# Designing a minibinder against a Corynebacterium Lsr2 family protein

Our target is an Lsr2 family protein from Corynebacterium.

Target sequence: MIRMARREITQIYDDLDDKPLQETDVHVIRFSIDGSSYVMDVSKENCEKFRNAIVEFIDKARPESISARHLPNQKYNAKDVREWAQARGYEVAVRGKLSRKLIDDYLAANTN

Starting binder sequence: SPVLERFAYIMYQYVVNNPDAKSEDIIIFAKALAKHKGLKFESKIYSPYEVSIFVKRGDYELEVYANGGEMNAEERDLSQ

A model of the two together, with the target as the first chain:
Amino acid sequence: MIRMARREITQIYDDLDDKPLQETDVHVIRFSIDGSSYVMDVSKENCEKFRNAIVEFIDKARPESISARHLPNQKYNAKDVREWAQARGYEVAVRGKLSRKLIDDYLAANTN
Amino acid sequence: SPVLERFAYIMYQYVVNNPDAKSEDIIIFAKALAKHKGLKFESKIYSPYEVSIFVKRGDYELEVYANGGEMNAEERDLSQ
């Protein structure tokens, strides 16, 4: 007995070079130029190519968005946070990231 | 350091404007920026949407921690 089945698959292609992409290799780039917005699907390699081509302009540019009013200006020294936390009985990893709660508690206690 | 502060500022704009960005995409952007600015680059992925970026200039290291469109930055003096 021969069983025949039809299956539809979606194949995503790299918009820069038309090569087929593996699902895990699909990267989406969204950008705007003077109010015109674009989107493309690319491989990791072509995503890197795009990012490398634009960062010199981004580095010198001023952001146009008011999102700048929400900049992370909370500077802290990890050593100070760990020492403060250890003195107060927090469980603190020897290295790696500090939890957001721990950082927030430190800043609340140590900034006027 | 002004160079590391600029790096953090640009990363902040990216992270907050791209809350759905995956850790890998954040790394691709950060690595390109670090290369442009001549910074030593390392990263650590904690989950698909949680990542730390480490960049160094001289005796200073900046850690940029991103989680789902939220970001924290920490600058360390490595000479201590």
């Amino acid at each position: 007995m021969i069983r025949m089945a039809r299956r539809e698959i979606t194949q995503i292609y790299d918009d820069l070079d038309d090569k087929p992409l593996q699902e895990t290799d699909v990267h989406v780039i969204r950008f705007s130029i003077d109010g015109s917005s674009y989107v493309m699907d690319v491989s990791k390699e072509n995503c890197e190519k795009f990012r490398n081509a634009i960062v010199e302009f981004i580095d010198k540019a001023r952001p146009e968005s008011i999102s700048a009013r929400h900049l992370p200006n909370q500077k802290y020294n990890a050593k100070d946070v760990r020492e403060w936390a250890q003195a107060r009985g927090y469980e603190v990893a020897v290295r790696g990231k500090l939890s957001r709660k721990l950082i927030d508690d430190y800043l609340a206690a140590n900034t006027n | 350091s002004p160079v590391l502060e600029r790096f953090a500022y640009i990363m902040y704009q990216y992270v907050v404007n791209n809350p759905d960005a995956k850790s890998e995409d954040i790394i691709i952007f950060a690595k390109a920026l670090a290369k442009h600015k001549g910074l030593k680059f390392e990263s650590k992925i904690y989950s698909p949407y949680e990542v730390s970026i480490f960049v160094k200039r001289g005796d200073y290291e900046l850690e940029v921690y991103a989680n789902g469109g939220e970001m924290n930055a920490e600058e360390r003096d490595l000479s201590q």

All the structures and binding outcomes here are computed predictions, and none has been measured.

## 1. F29D/L33D/E50D

We begin with F29D/L33D/E50D, which is predicted to bind far worse than the starting design, our first reference. In the binder's second helix, Phe29 rests against target Ile58 and Leu33 against target Val55, while binder Glu50, on the second strand, has no steady partner.

The mutant cannot be placed on the target with confidence. Putting charged aspartates against hydrophobic side chains is the likely problem, though we cannot separate the three edits.

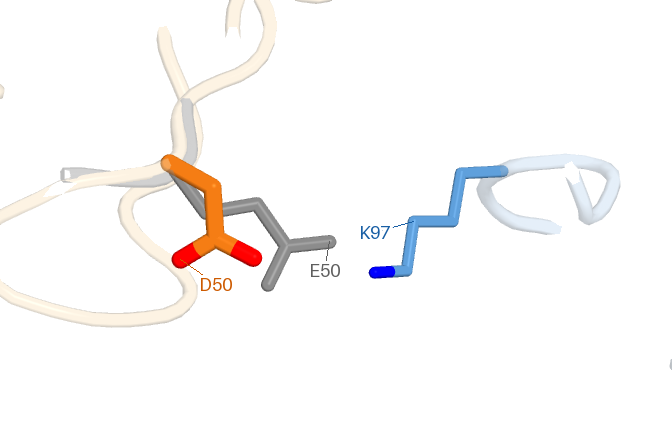
E50D near target Lys97, with the mutant laid onto the reference pose, the old side chain in gray, the new one in orange and the target in blue. Here and below, any dashes link polar atoms that lie close in one sampled model; some don't hold up in repeat predictions, and the text doesn't count them.

## 2. L4F/Y65E

With L4F/Y65E, predicted affinity is essentially unchanged. Position 4, in the binder's first helix, makes no steady contact as either leucine or phenylalanine. On the third strand, Tyr65 only grazes target Lys97, and glutamate gives that up. The pose shifts and binder Ala32 leaves target Val55, apparently at little cost. We keep the reference.

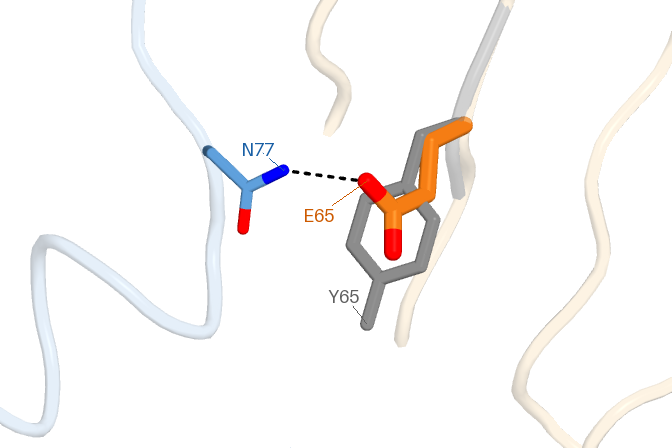
Y65E near target Asn77, with the old binder laid onto the new pose.

## 3. V55T

Next comes V55T, whose predicted effect is neutral, so it is not retained. This is the binder's own Val55, on the second strand, and neither it nor threonine steadily touches the target. The pose does shift: binder Glu42 forms a salt bridge with target Arg95, and binder Tyr46 and Glu50 reach target Lys97. Extra contacts, then, need not bring a better prediction.

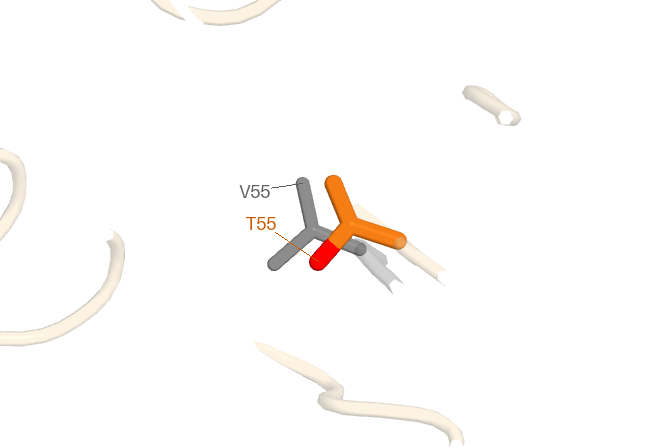
V55T, with no target residue close enough to draw.

## 4. Y14F

Y14F is predicted to bind about as well as the reference, which stays. Tyr14, in the binder's first helix, just brushes target Arg51, and phenylalanine does the same. The edit removes only a hydroxyl, which seems to contribute little here.

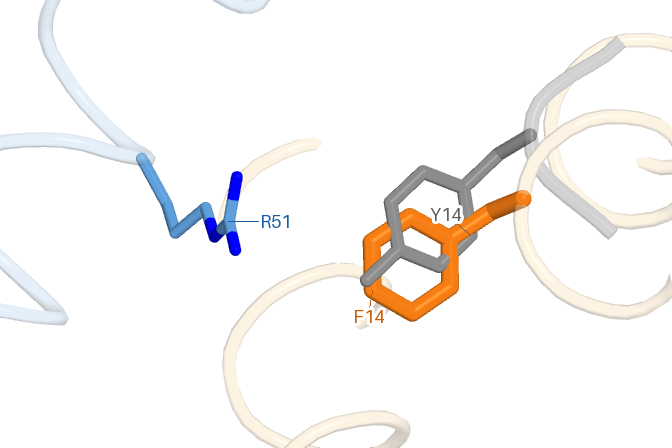
Y14F beside target Arg51.

## 5. Q13N/P48E

Q13N/P48E leaves predicted affinity level and is not carried forward. In the first helix, binder Gln13 lies against target Pro63, and the shorter asparagine keeps that contact while adding target Ile66. Binder position 48 sits in a loop and finds no steady partner before or after.

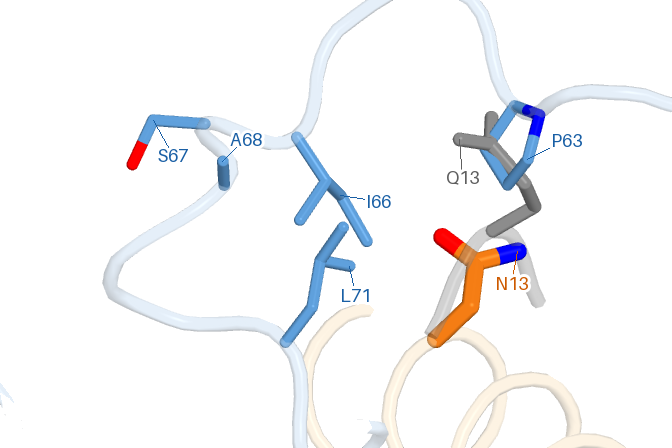
Q13N among target Pro63, Ile66, Ser67, Ala68 and Leu71.

## 6. Y49H

With Y49H, the modelled interface improves, and this mutant becomes the reference. Neither tyrosine nor histidine at this binder loop position holds a target contact, but the pose moves. Binder Glu42 gains a salt bridge to target Arg95, binder Tyr46 hydrogen-bonds to the backbone of target Lys97, and binder Glu50 settles against that lysine.

Recall that V55T produces these same contacts with no predicted benefit. The effect appears indirect, and the contacts alone do not explain it.

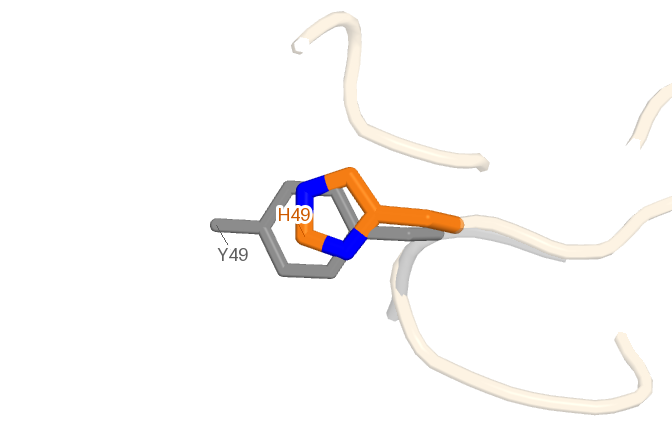
Y49H, with no target residue near enough to show.

## 7. E63Q

E63Q is predicted to weaken binding, so we set it aside. In the reference, Glu63 on the binder's third strand makes a salt bridge with target Arg82 and lies against target Gly96, hydrogen-bonding to its backbone. Glutamine keeps none of this.

As the pose shifts, binder Tyr12 also loses target Leu71 and Pro72, and binder Glu42 loses target Arg95. Glutamine is nearly the same size as glutamate, which suggests that negative charge matters beside this basic surface.

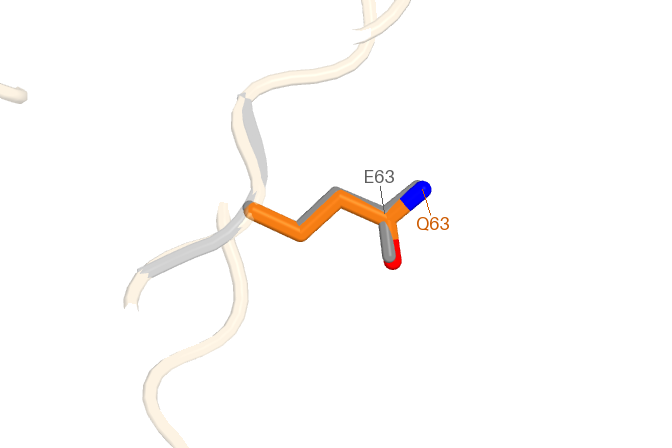
E63Q, with the old binder laid onto the new pose and no target residue close enough to draw.

## 8. E24Y/E63R/E74D

For E24Y/E63R/E74D, predicted affinity falls sharply, and the reference stands. In the second helix, binder Glu24 touches target His27 and pairs with target Lys44, whereas tyrosine only skims His27. Binder Arg63 holds none of the glutamate's contacts. On the fourth strand, Glu74 touches target Ala78 and Lys79 and pairs with Arg82, while the shorter aspartate meets target Tyr76 instead.

The pose moves too, breaking links to target Leu71, Arg95 and Lys97. Lost charge pairing is a plausible cause, but no single edit can take the blame.

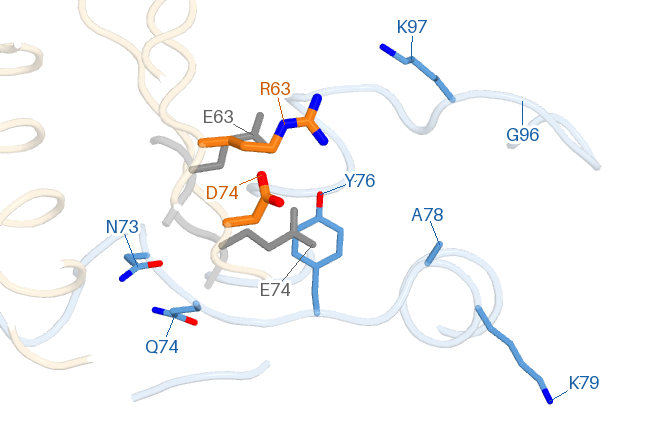
E74D and E63R, with target residues including Tyr76, Ala78, Lys79, Gly96 and Lys97.

## 9. E63D/R76L

The predicted effect of E63D/R76L is positive, and both edits join Y49H in the reference. Arg76, on the binder's fourth strand, contacts target Arg95 and the backbone of Val94, but it also puts a positive charge near target Arg82. Leucine has no steady contact. Binder Asp63 only grazes target Arg95, and neither it nor binder Glu74 now bridges to Arg82.

How can losing contacts help? Perhaps relief from repulsion outweighs the losses, while aspartate, unlike glutamine or arginine, preserves the negative charge at position 63. Neither edit is tested alone.

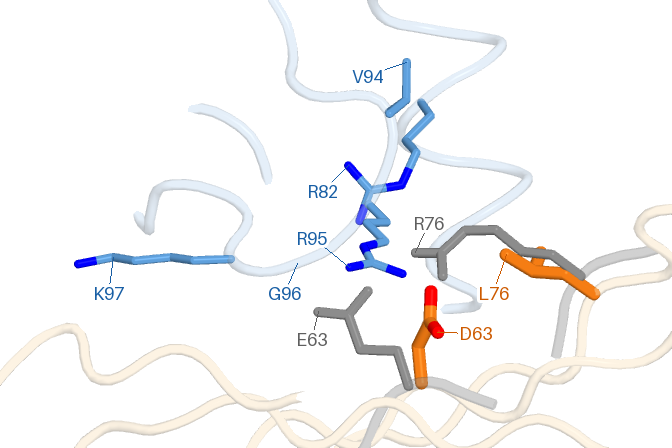
R76L and E63D near target Arg82, Val94, Arg95, Gly96 and Lys97.

## 10. R6N/E50Y/E61Y

Under R6N/E50Y/E61Y, the modelled interface deteriorates severely, and the edits are dropped. Arg6, in the binder's first helix, pairs with target Asp59 and hydrogen-bonds to the backbone of Ile58, Asp59 and Ala61. Asparagine scarcely reaches Asp59.

On the strands, binder Glu50 and Glu61 form salt bridges with target Lys97 and Arg95, respectively. In the shifted pose, Tyr50 has no steady partner and Tyr61 lies against target Ile103. Each edit removes a complementary charge, and a new bridge from binder Glu42 to target Arg100 evidently cannot compensate.

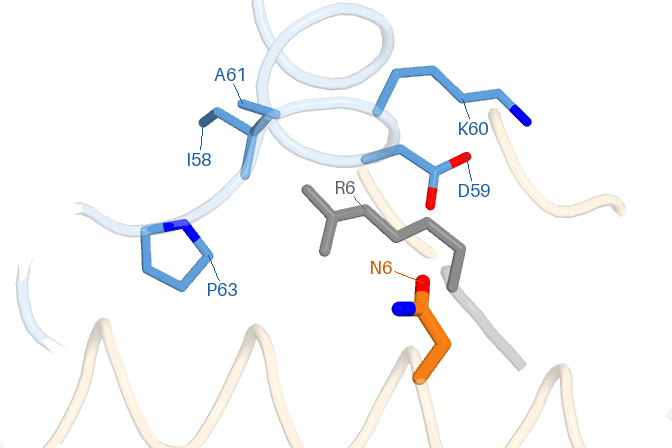
R6N beside target Ile58, Asp59, Lys60, Ala61 and Pro63.

## 11. D25T

D25T is predicted to bind worse, leaving the reference in place. Asp25, in the binder's second helix, hydrogen-bonds to target His27, while threonine only brushes His27 and Arg51. Binder Phe29 gains target Val55 and binder Glu74 regains target Arg82, yet that is not enough. The aspartate's hydrogen bond therefore looks valuable.

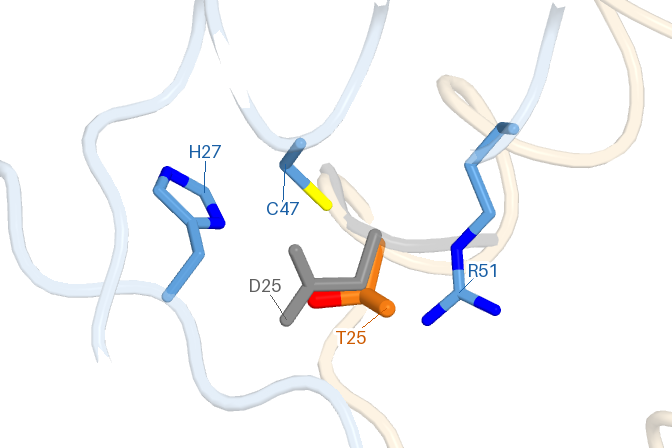
D25T with target His27, Cys47 and Arg51.

## 12. E74Q

Predicted affinity falls with E74Q, so glutamate stays. Binder Glu74 touches target Ala78 and Lys79, but glutamine keeps only Ala78. Nearby, binder Asn72 and Ala73 lose hydrogen bonds to target Tyr76 and Gln74, respectively.

Notice that Glu74 has no salt bridge in this reference. Its charge may still help hold the fourth strand near target Lys79 and Arg82.

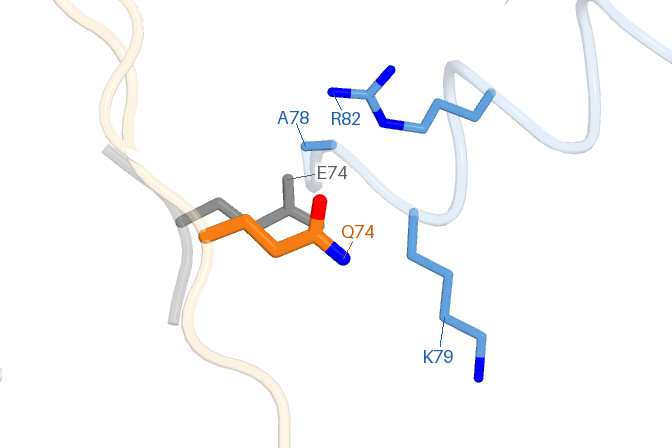
E74Q beside target Ala78, Lys79 and Arg82.

## 13. Y9L/K44E/A73H

Y9L/K44E/A73H is predicted to strengthen binding and becomes the reference. In the first helix, binder Tyr9 touches target Leu71, whereas leucine fits against Arg69, His70 and Leu71. On the fourth strand, binder His73 keeps alanine's backbone hydrogen bond to target Gln74 and adds packing against Leu71 and Gln74.

Binder position 44, on the first strand, has no steady contact either way, and binder Glu74 recovers its bridge to target Arg82. Closer packing around target Leu71 is a reasonable explanation, but the credit belongs to the edits as a group.

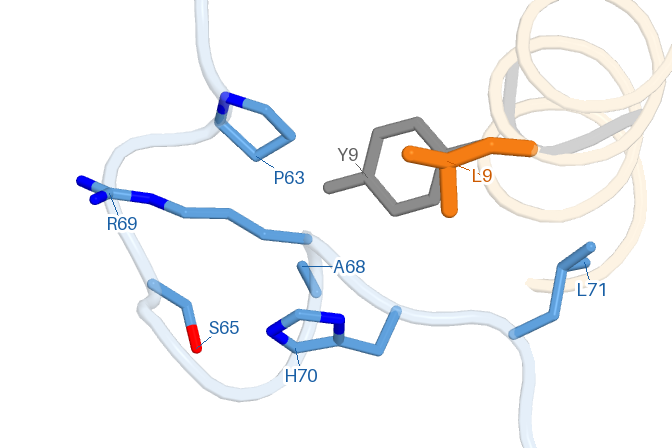
Y9L among target residues including Ala68, Arg69, His70 and Leu71.

## 14. A8F/F29Y/H36R

A8F/F29Y/H36R has a negative predicted effect and is not kept. In the first helix, binder Phe8 adds target Pro72 to alanine's contact with Leu71. In the second, Tyr29 trades target Ile58 for Arg51 and Val55. Binder Arg36 still touches target Val55 and Glu56 and replaces histidine's hydrogen bond to Asp59 with a salt bridge, but it comes close to target Lys60.

Meanwhile, binder Arg6 and Ile10 lose packing against target Asp59, and binder Tyr12 leaves target Leu71. Added bulk, charge repulsion or both may be responsible.

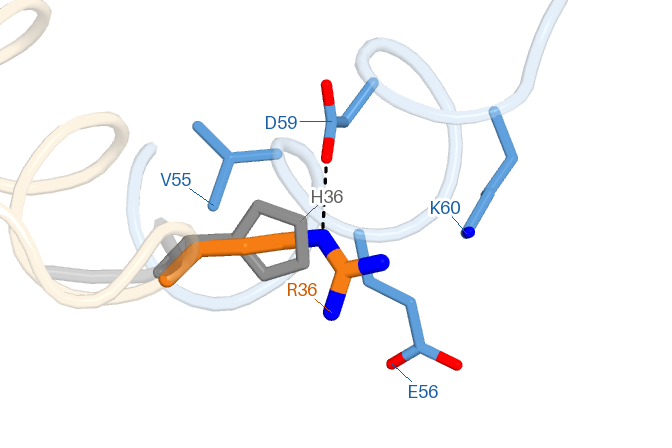
H36R with target Val55, Glu56, Asp59 and Lys60.

## 15. R6G/Y46R

The modelled interface deteriorates with R6G/Y46R, and the reference holds. Glycine has no side chain, and the whole network from binder Arg6 to target Ile58, Asp59 and Ala61 disappears. On the first strand, binder Arg46 still touches target Lys97 but lacks tyrosine's hydrogen bond to its backbone.

Both mutants that remove Arg6 fare poorly, which suggests it matters, although each carries other edits.

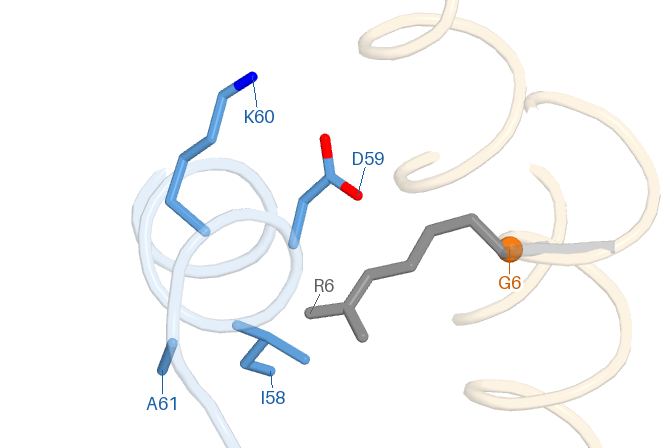
R6G beside target Ile58, Asp59, Lys60 and Ala61.

## 16. I28L/Y46D

I28L/Y46D is predicted to weaken binding greatly, so neither edit survives. In the second helix, binder Ile28 lies against target Cys47, Glu48 and Arg51, and leucine exchanges Arg51 for His27 and Lys44. Binder Asp46 hardly reaches target Lys97, losing tyrosine's packing and hydrogen bond.

Binder Glu42 and Phe54 also lose target Arg95 and Gly96, though binder Asp63 gains a bridge to Arg95. An opposite charge may be no substitute for tyrosine's reach, but I28L could contribute too.

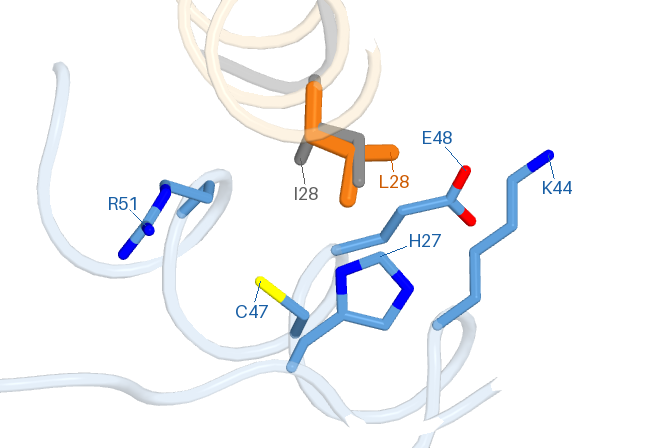
I28L among target His27, Lys44, Cys47, Glu48 and Arg51.

## 17. Q13E/E74Y

With Q13E/E74Y, predicted affinity falls, and the reference is unchanged. Binder Gln13 now rests on target Ala68 and hydrogen-bonds to its backbone, whereas glutamate only grazes target Ser65. Binder Tyr74 keeps target Ala78, loses Lys79 and makes a hydrogen bond to Arg82 in place of the salt bridge.

The first helix also loses packing against target Asp59, Arg69 and Leu71. The cost could come from the lost amide, the lost charge or both.

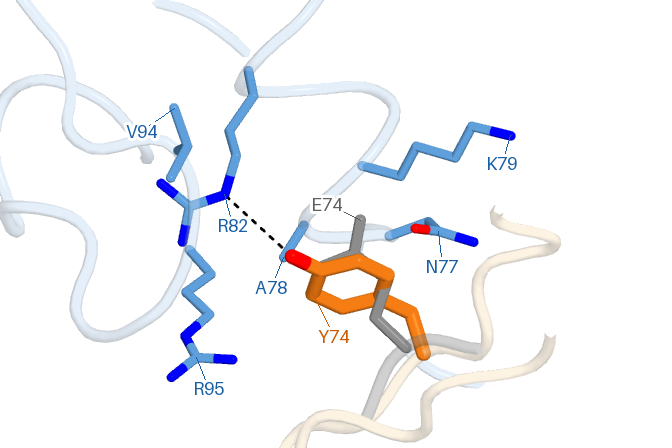
E74Y with target residues including Ala78, Lys79, Arg82 and Arg95.

## What this target wants from a binder

The best design overall is mutant 13, which carries Y9L/K44E/Y49H/E63D/A73H/R76L. It is predicted to bind far better than the start, and its interface is modelled with confidence.

Final binder sequence: SPVLERFALIMYQYVVNNPDAKSEDIIIFAKALAKHKGLKFESEIYSPHEVSIFVKRGDYELDVYANGGEMNHEELDLSQ

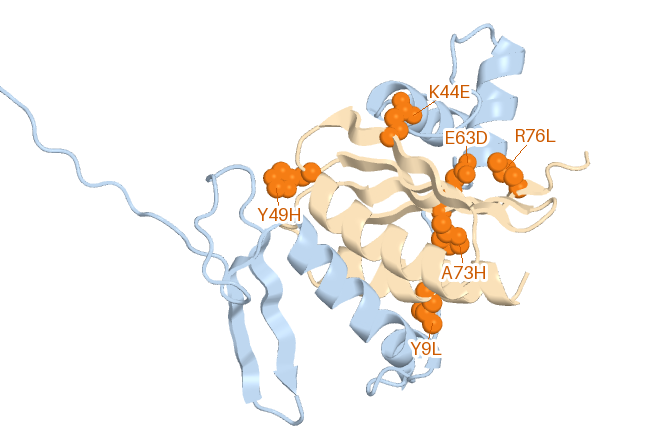
The final complex, with the target in pale blue, the binder in pale orange and the side chains that differ from the start as orange spheres.

On the binder's helices, the predictions favor hydrophobic Ile10, Phe29 and Leu33 against target Val55 and Ile58, with Arg6, His36 and Lys37 surrounding target Asp59. Acidic binder Glu24 and Asp25 suit target Lys44 and His27, with binder Ile28 packed alongside. Around target Leu71, the favored set is binder Ala8, Leu9, Tyr12 and His73, while the amide of binder Gln13 meets the backbone of target Ala68.

On the strands, they favor negative charge facing target Arg82, Arg95 and Lys97: glutamate at binder positions 42, 50, 61 and 74, and an acid at 63. They also favor tyrosine at 46 and an uncharged side chain at 76. Single edits support the acids at 25, 63 and 74 and, for unclear reasons, histidine at 49. The rest we infer from grouped edits and modelled contacts.

Finally, the predictions argue against putting charges on the hydrophobic helix face, shortening binder Arg6 or Tyr46, neutralizing the interface acids, or placing positive charge beside the target's basic residues.